User: I want to learn what makes a binder better against this target, a SET domain-containing protein-lysine N-methyltransferase from Archaea. How does the starting minibinder sit on it?
Target sequence: MSMNVIVKKSGIERKGVFAKKDFKEGEVVIIWKPKKIVSKKERKKLPKDEQNHTAPTGDGRYIVMGVPERYVNHSCNPNTYAKNNSSIALNNIRKGEEITCDYSISGIDDWTMKCLCGSKNCRKKVYGNFFKLPKRLQKKYVPYLKDWFKEKFKNKLKEQK
Starting binder: MKEEIRELAREAFKIVFPHVPEEKREEAEKIFKEASKEIYGLYGGISKVLSYAGDMGEESEEKFFKKLDKLKEALYKLMEEEEKEEKQ

Structure prediction before any mutation:
Amino acid sequence: MSMNVIVKKSGIERKGVFAKKDFKEGEVVIIWKPKKIVSKKERKKLPKDEQNHTAPTGDGRYIVMGVPERYVNHSCNPNTYAKNNSSIALNNIRKGEEITCDYSISGIDDWTMKCLCGSKNCRKKVYGNFFKLPKRLQKKYVPYLKDWFKEKFKNKLKEQK
Amino acid sequence: MKEEIRELAREAFKIVFPHVPEEKREEAEKIFKEASKEIYGLYGGISKVLSYAGDMGEESEEKFFKKLDKLKEALYKLMEEEEKEEKQ
Repeated sequence: MSMNVIVKKSGIERKGVFAKKDFKEGEVVIIWKPKKIVSKKERKKLPKDEQNHTAPTGDGRYIVMGVPERYVNHSCNPNTYAKNNSSIALNNIRKGEEITCDYSISGIDDWTMKCLCGSKNCRKKVYGNFFKLPKRLQKKYVPYLKDWFKEKFKNKLKEQK
Repeated sequence: MKEEIRELAREAFKIVFPHVPEEKREEAEKIFKEASKEIYGLYGGISKVLSYAGDMGEESEEKFFKKLDKLKEALYKLMEEEEKEEKQ
């Protein structure tokens, strides 16, 4: 577990990840250490709770997230984004703040979830599909998309301009 | 339904607040007061207050999360009712 973050109780989803120090914008907050990489078929055989803690790698496989990254909760006003098997600060983060990300970034799945994150502009309904985000937010998030996502969907990303 | 939601939020706050360190209690009160301005802010506000709290012990923690679960369910139900009204 990273010495710079801690897992503790969170109101968002029972557990959350919290900063143990200040982070500057662009700083790596969590280096992910996935438990394993599974095929799409293997993923479907995991317990549902474990399936919910997976992330696509872009080649038809999924990582199974380890601790602490699996406890990073969603926020509609996140302070990190996921790239290069890391959580990276979107802005300055103060010691004691909860580490969050927007689950819609780089997402291609058809799941939805209700959200009560408390952000001023909380979307209340969050889609696992990046392209269902409002166009303004999609444009804002382009710099933070994973490299495999940008490559796979480069034509669709061009259409939104 | 809204009055019940606000009561659930107040009850959850009452459980967690004694476990907030004294030096952070004024800030926690401000957070809850600001969150209470909008009904959909109540859950996030309570969650942020929890982030300031120390160990609550097993009994208080169980009571707190039971209230928080009820608050979440009530807010989800309100969201659904408001979606139906918007489509009518």

Model: Its helices 3 and 4 lie against two parts of the target: the stretch from Lys9 to Arg14, and the region of Lys114, Leu116 and Lys124. On helix 3, the binder's Tyr43 and Ser47 hydrogen-bond to the backbone of the target's Gly11. On helix 4, Glu61, Asp69 and Glu80 form salt bridges with target Lys9, Arg14 and Lys114. Every structure here, and every gain, loss or tie, is a computed estimate, not a measurement.

User: Take Y43F, L50F and K72R together. What happens?

Model: In the starting design, Tyr43 touches the target's Gly11 and Leu116, Leu50 touches Ser10, and Lys72 lies on Leu116. The variant comes out ahead in the prediction and becomes the baseline. Phe43 keeps Leu116 but gives up the Gly11 hydrogen bond, Phe50 reaches Lys9 as well as Ser10, and Arg72 hydrogen-bonds to the backbone of Ile12. The larger Phe50 and the new Arg72 bond may both help; the edits can't be separated.

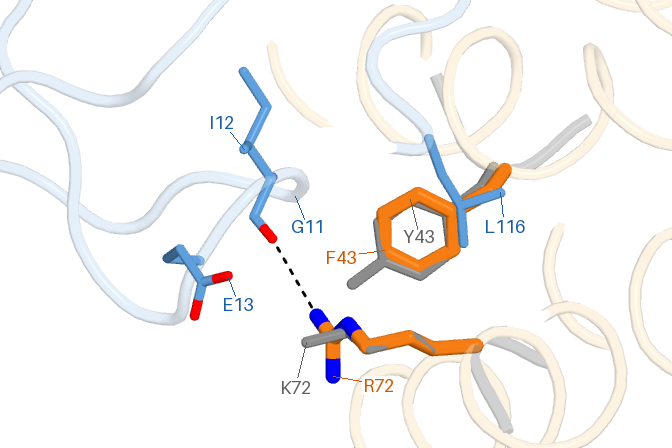
Close-up of Y43F and K72R, with old side chains gray, new ones orange, and the target's Gly11, Ile12, Glu13 and Leu116 blue. These views use one predicted model apiece and draw its polar contacts as dashes; the text follows the consensus of the predictions, so the two can differ.

User: Next, S47A with F65Y?

Model: Ser47 hydrogen-bonds to Gly11's backbone, and Phe65 lies against the target's Lys9 and Arg14. Predicted binding is essentially unchanged, so the baseline stays. Ala47 can't make that hydrogen bond, but Tyr65 makes one to the backbone of Ser10. One polar contact may simply stand in for the other.

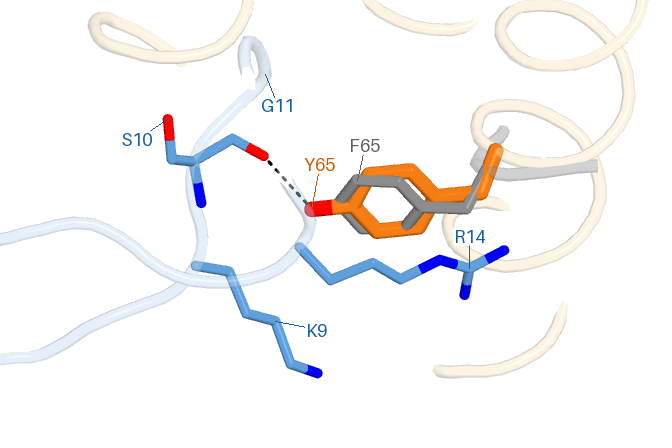
Close-up of F65Y beside the target's Lys9, Ser10, Gly11 and Arg14.

User: And F43L with Y76L, two leucines in place of aromatics?

Model: Phe43 rests on the target's Leu116; Tyr76, on helix 4, covers Lys114 and Leu116. The variant is inferior by the score and is dropped. Both leucines keep those contacts, yet neighbors shift: Phe50 loses Ser10, Glu61 loses its packing on Lys9, and Phe65 loses Arg14. Leucine lacks the flat ring of the residues it replaces, which might loosen the fit.

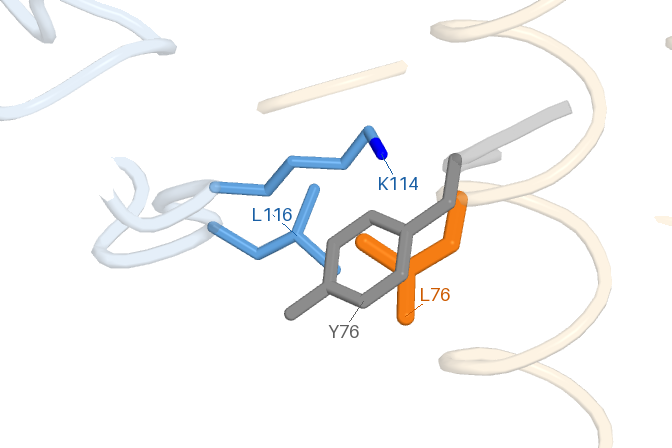
Close-up of Y76L beside the target's Lys114 and Leu116.

User: What about F43Y with R72K, which restores two starting residues?

Model: In the baseline, Phe43 packs against Leu116, while Arg72 bonds to Ile12's backbone and also touches Leu116. The variant ties with the baseline, which is kept. Tyr43 regains its hydrogen bond to Gly11's backbone, and Lys72 forms a salt bridge with the target's Glu13. These polar gains may offset the loss of Arg72's bond.

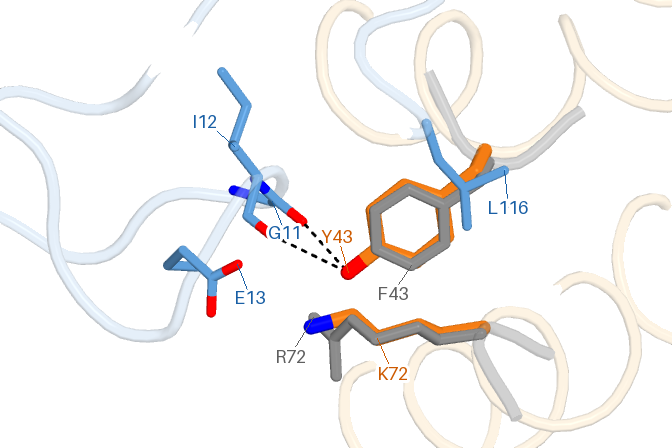
Close-up of F43Y and R72K beside the target's Gly11, Ile12, Glu13 and Leu116.

User: Now D69F with Y76A?

Model: Asp69 holds the target's Arg14 in a salt bridge, and Tyr76 covers Lys114 and Leu116. The predicted effect is strongly negative, and the baseline stands. The model can't place this variant reliably, so there are no new contacts to read. Phenylalanine has no charge to pair with Arg14, a likely part of the cost.

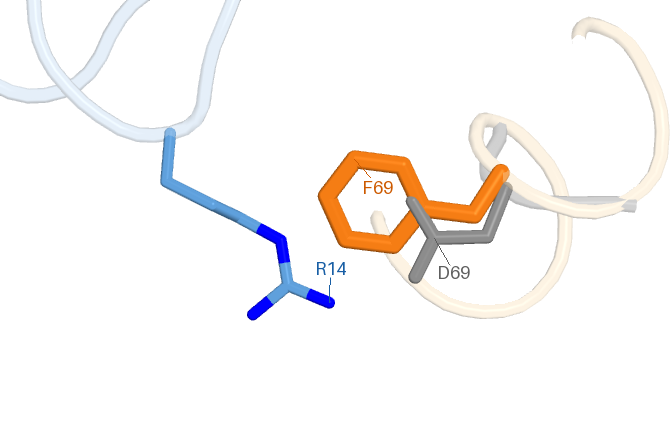
D69F laid onto the earlier design's pose, beside the target's Arg14.

User: Try S47H with Y76K.

Model: Ser47 is the small residue bonded to Gly11's backbone; Tyr76 again sits over Lys114 and Leu116. Predicted binding is sharply reduced, and the variant is set aside without a dependable pose. Lys76 would put a positive charge near the target's Lys114, and like charges repel. Histidine's bulk at 47 could also hurt.

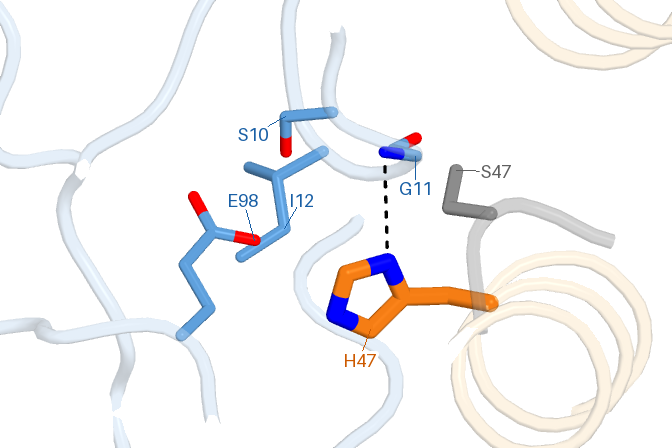
Close-up of S47H beside the target's Ser10, Gly11, Ile12 and Glu98.

User: How does F50H with E61W do?

Model: Phe50 lies on the target's Lys9 and Ser10, and Glu61 pairs with Lys9. This one comes out behind in the prediction, so the baseline holds. His50 keeps both contacts, and Trp61 covers Lys9 and Arg14 without a charge to offer. Glu58 and Glu62 pick up salt bridges with Lys9 and Arg14, while Asp69 loses its own. With charge pairs both lost and gained, the contacts don't explain the drop.

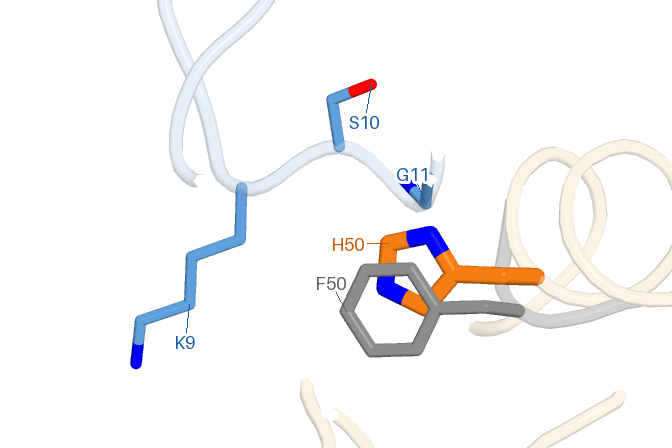
Close-up of F50H beside the target's Lys9, Ser10 and Gly11.

User: F43W with F65N?

Model: Phe43 meets Leu116, and Phe65 meets Lys9 and Arg14. The variant is far inferior by the score, and the baseline is retained. Its predicted placement is too uncertain to interpret. Tryptophan may be too big at 43, and asparagine is small and polar where an aromatic ring had been; either could be to blame.

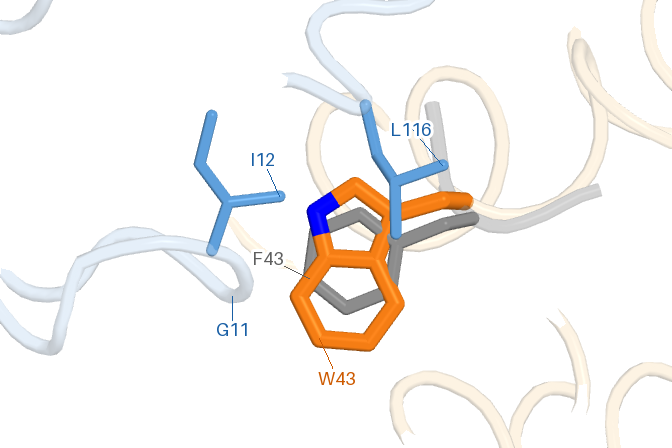
Close-up of F43W beside the target's Gly11, Ile12 and Leu116.

User: Then three at once: E7K, Y40F and F65Y.

Model: Glu7, on helix 1, has no steady contact with the target. Tyr40 rests on Lys124, and Phe65 on Lys9 and Arg14. The predicted effect is negative, and nothing carries forward. Lys7 still touches nothing, and Phe40 stays on Lys124. Tyr65 now spreads over Lys9 to Ile12, while Ser47 loses its contact with Gly11, hydrogen bond included. That loss is a plausible cause.

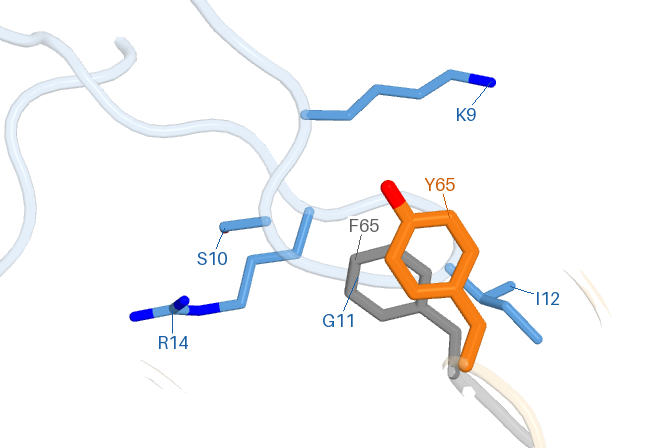
Close-up of F65Y beside the target's Lys9, Ser10, Gly11, Ile12 and Arg14.

User: G41S with L68H?

Model: Gly41 makes no steady contact, and Leu68 packs against the target's Gly11. Predicted binding is improved, and this variant is the new baseline. His68 still packs on Gly11 and now hydrogen-bonds to its backbone, something leucine's side chain can't do. That bond is the likeliest source of the gain, since Ser41 only grazes Gly118. Phe65 lets go of Lys9 but keeps Arg14.

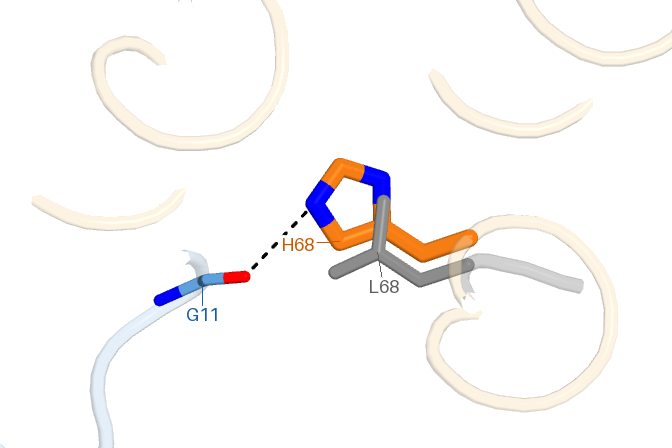
Close-up of L68H beside the target's Gly11.

User: On that new baseline, S47H with M79F?

Model: Ser47 bonds to Gly11's backbone, and Met79 lies across the target's Lys114, Leu116 and Lys124. The variant falls far behind in the prediction, leaving the baseline in place. No trustworthy pose emerges. As in the other variant with S47H, a bulky ring replaces a small side chain, though M79F may share the blame.

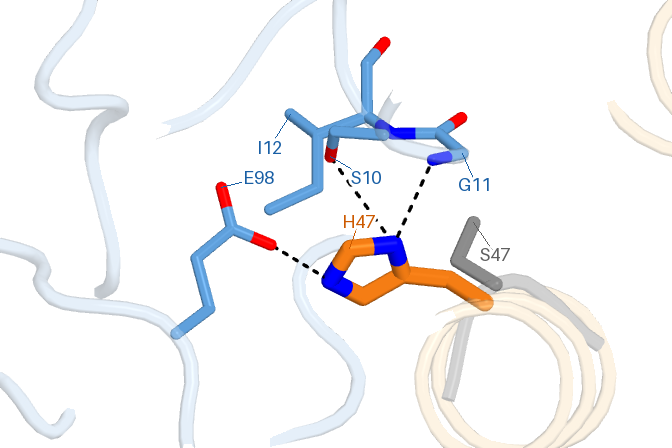
Close-up of S47H beside the target's Ser10, Gly11, Ile12 and Glu98.

User: F50E with M79N?

Model: Phe50 covers Lys9 and Ser10; Met79 spans Lys114, Leu116 and Lys124. Predicted binding is much reduced, and the baseline survives. The new contacts can't be read with confidence. Both edits swap a greasy side chain for a polar one, probably costing packing that Glu50's attraction to Lys9 doesn't repay.

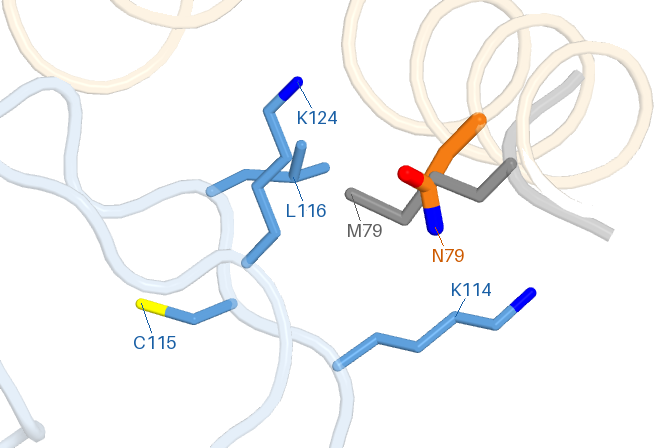
Close-up of M79N beside the target's Lys114, Cys115, Leu116 and Lys124.

User: F65Y again, this time with Y76E?

Model: Phe65 now touches only Arg14, and Tyr76 covers Lys114 and Leu116. The variant is superior by the score and takes over as the baseline. Tyr65 hydrogen-bonds to Ser10's backbone and keeps Arg14. Glu76 gives up Leu116 but stays on Lys114, where its negative charge suits the lysine. Arg72 also gains a salt bridge with Glu13. Which edit matters more is unresolved.

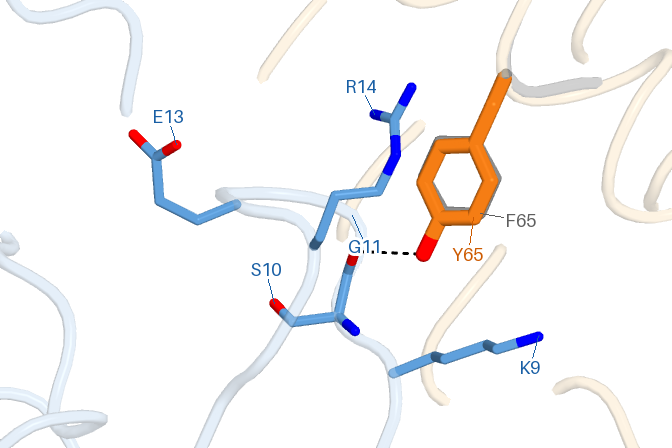
Close-up of F65Y beside the target's Lys9, Ser10, Gly11, Glu13 and Arg14.

User: D69N with R72A?

Model: Asp69 pairs with the target's Arg14; Arg72 pairs with Glu13 and bonds to Ile12's backbone. The predicted effect is heavily negative, so the baseline is unchanged. The variant has no reliable pose. Neither asparagine nor alanine carries a charge, so both salt bridges would be gone.

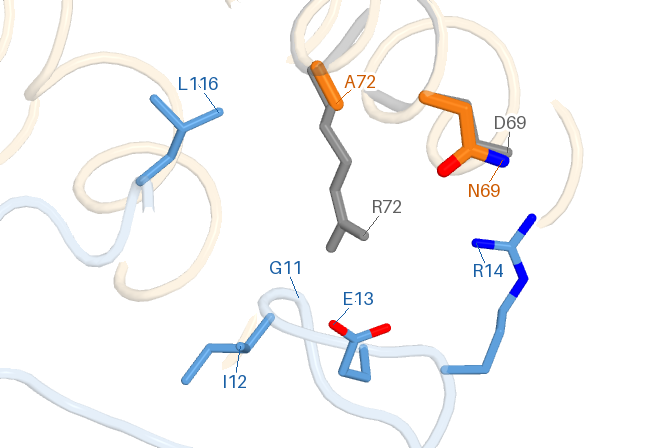
D69N and R72A laid onto the earlier design's pose, beside the target's Gly11, Ile12, Glu13, Arg14 and Leu116.

User: Y40F with S47A?

Model: Tyr40 sits on Lys124, and Ser47 bonds to Gly11's backbone while touching Ile12. This variant is vastly inferior by the score and goes no further. Phe40 keeps Lys124, but Ala47 has no steady contact, and Phe50 and Glu61 lose their packing on Lys9. The missing Ser47 bond may weigh more here than in the earlier S47A variant, which tied.

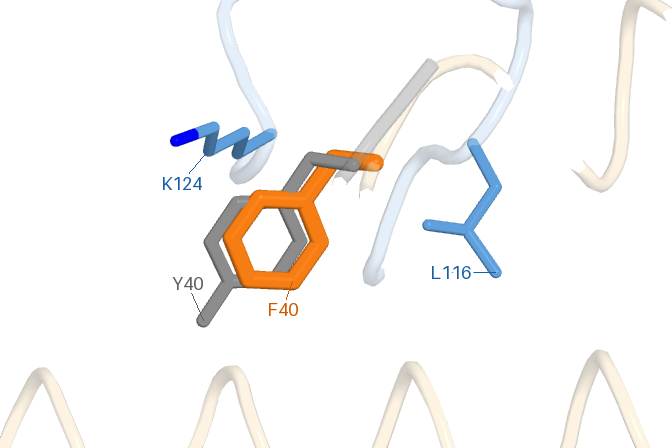
Close-up of Y40F beside the target's Leu116 and Lys124.

User: And S41H with M79W?

Model: Ser41 just grazes Gly118, and Met79 covers Lys114, Leu116 and Lys124. Predicted binding is reduced, so the baseline remains. His41 packs on Gly118, and Trp79 reaches Lys125 but loses Leu116. Tryptophan's size may be a poor match for the spot that methionine fills.

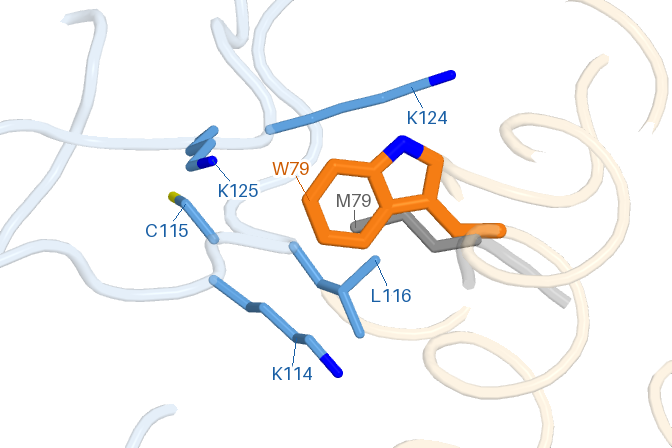
Close-up of M79W beside the target's Lys114, Cys115, Leu116, Lys124 and Lys125.

User: Which design ends up best?

Model: The one carrying Y43F, L50F, K72R, G41S, L68H, F65Y and Y76E. It is predicted to be far better than the starting design, with a confidently modelled interface.
Final binder: MKEEIRELAREAFKIVFPHVPEEKREEAEKIFKEASKEIYSLFGGISKVFSYAGDMGEESEEKFYKKHDKLREALEKLMEEEEKEEKQ

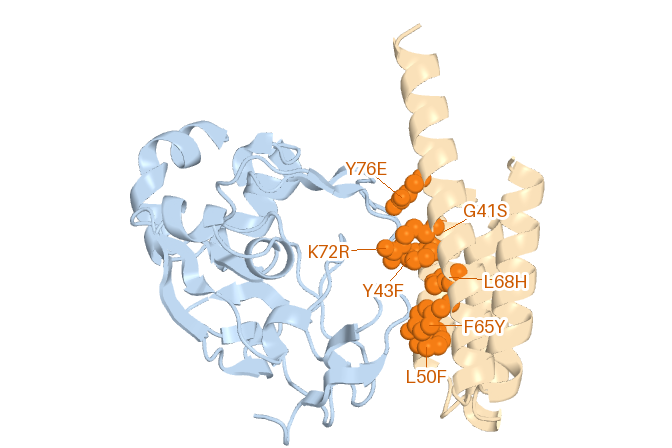
The whole complex, target pale blue and binder pale orange, with the side chains that differ from the start as orange spheres.

User: So what does this target want from a binder?

Model: The predictions favor matching each patch in kind, though every variant combines edits, so no single position is proven.

Along Lys9 to Arg14, they favor side chains that bond to exposed backbone: Ser47 and His68 at Gly11, Tyr65 at Ser10, Arg72 at Ile12. Keep 47 small, as both histidine variants fail badly; alanine ties once and fails once. At 72, lysine looks about as good as arginine, while alanine appears only in a failure. Acids suit the basic residues here: Glu61 for Lys9 and Asp69 for Arg14. Both replacements of Asp69 sit in variants that fare far worse. Phe50 adds greasy cover over Lys9 and Ser10.

Around Leu116, position 43 favors phenylalanine or tyrosine; leucine and tryptophan come with losses. Met79 bridges Lys114, Leu116 and Lys124, and no variant replacing it does well. Near Lys114, glutamate at 76 and 80 fits, whereas a lysine at 76 is best avoided. Tyr40 is worth keeping on Lys124, since both variants with Phe40 lose ground, although that contact itself persists.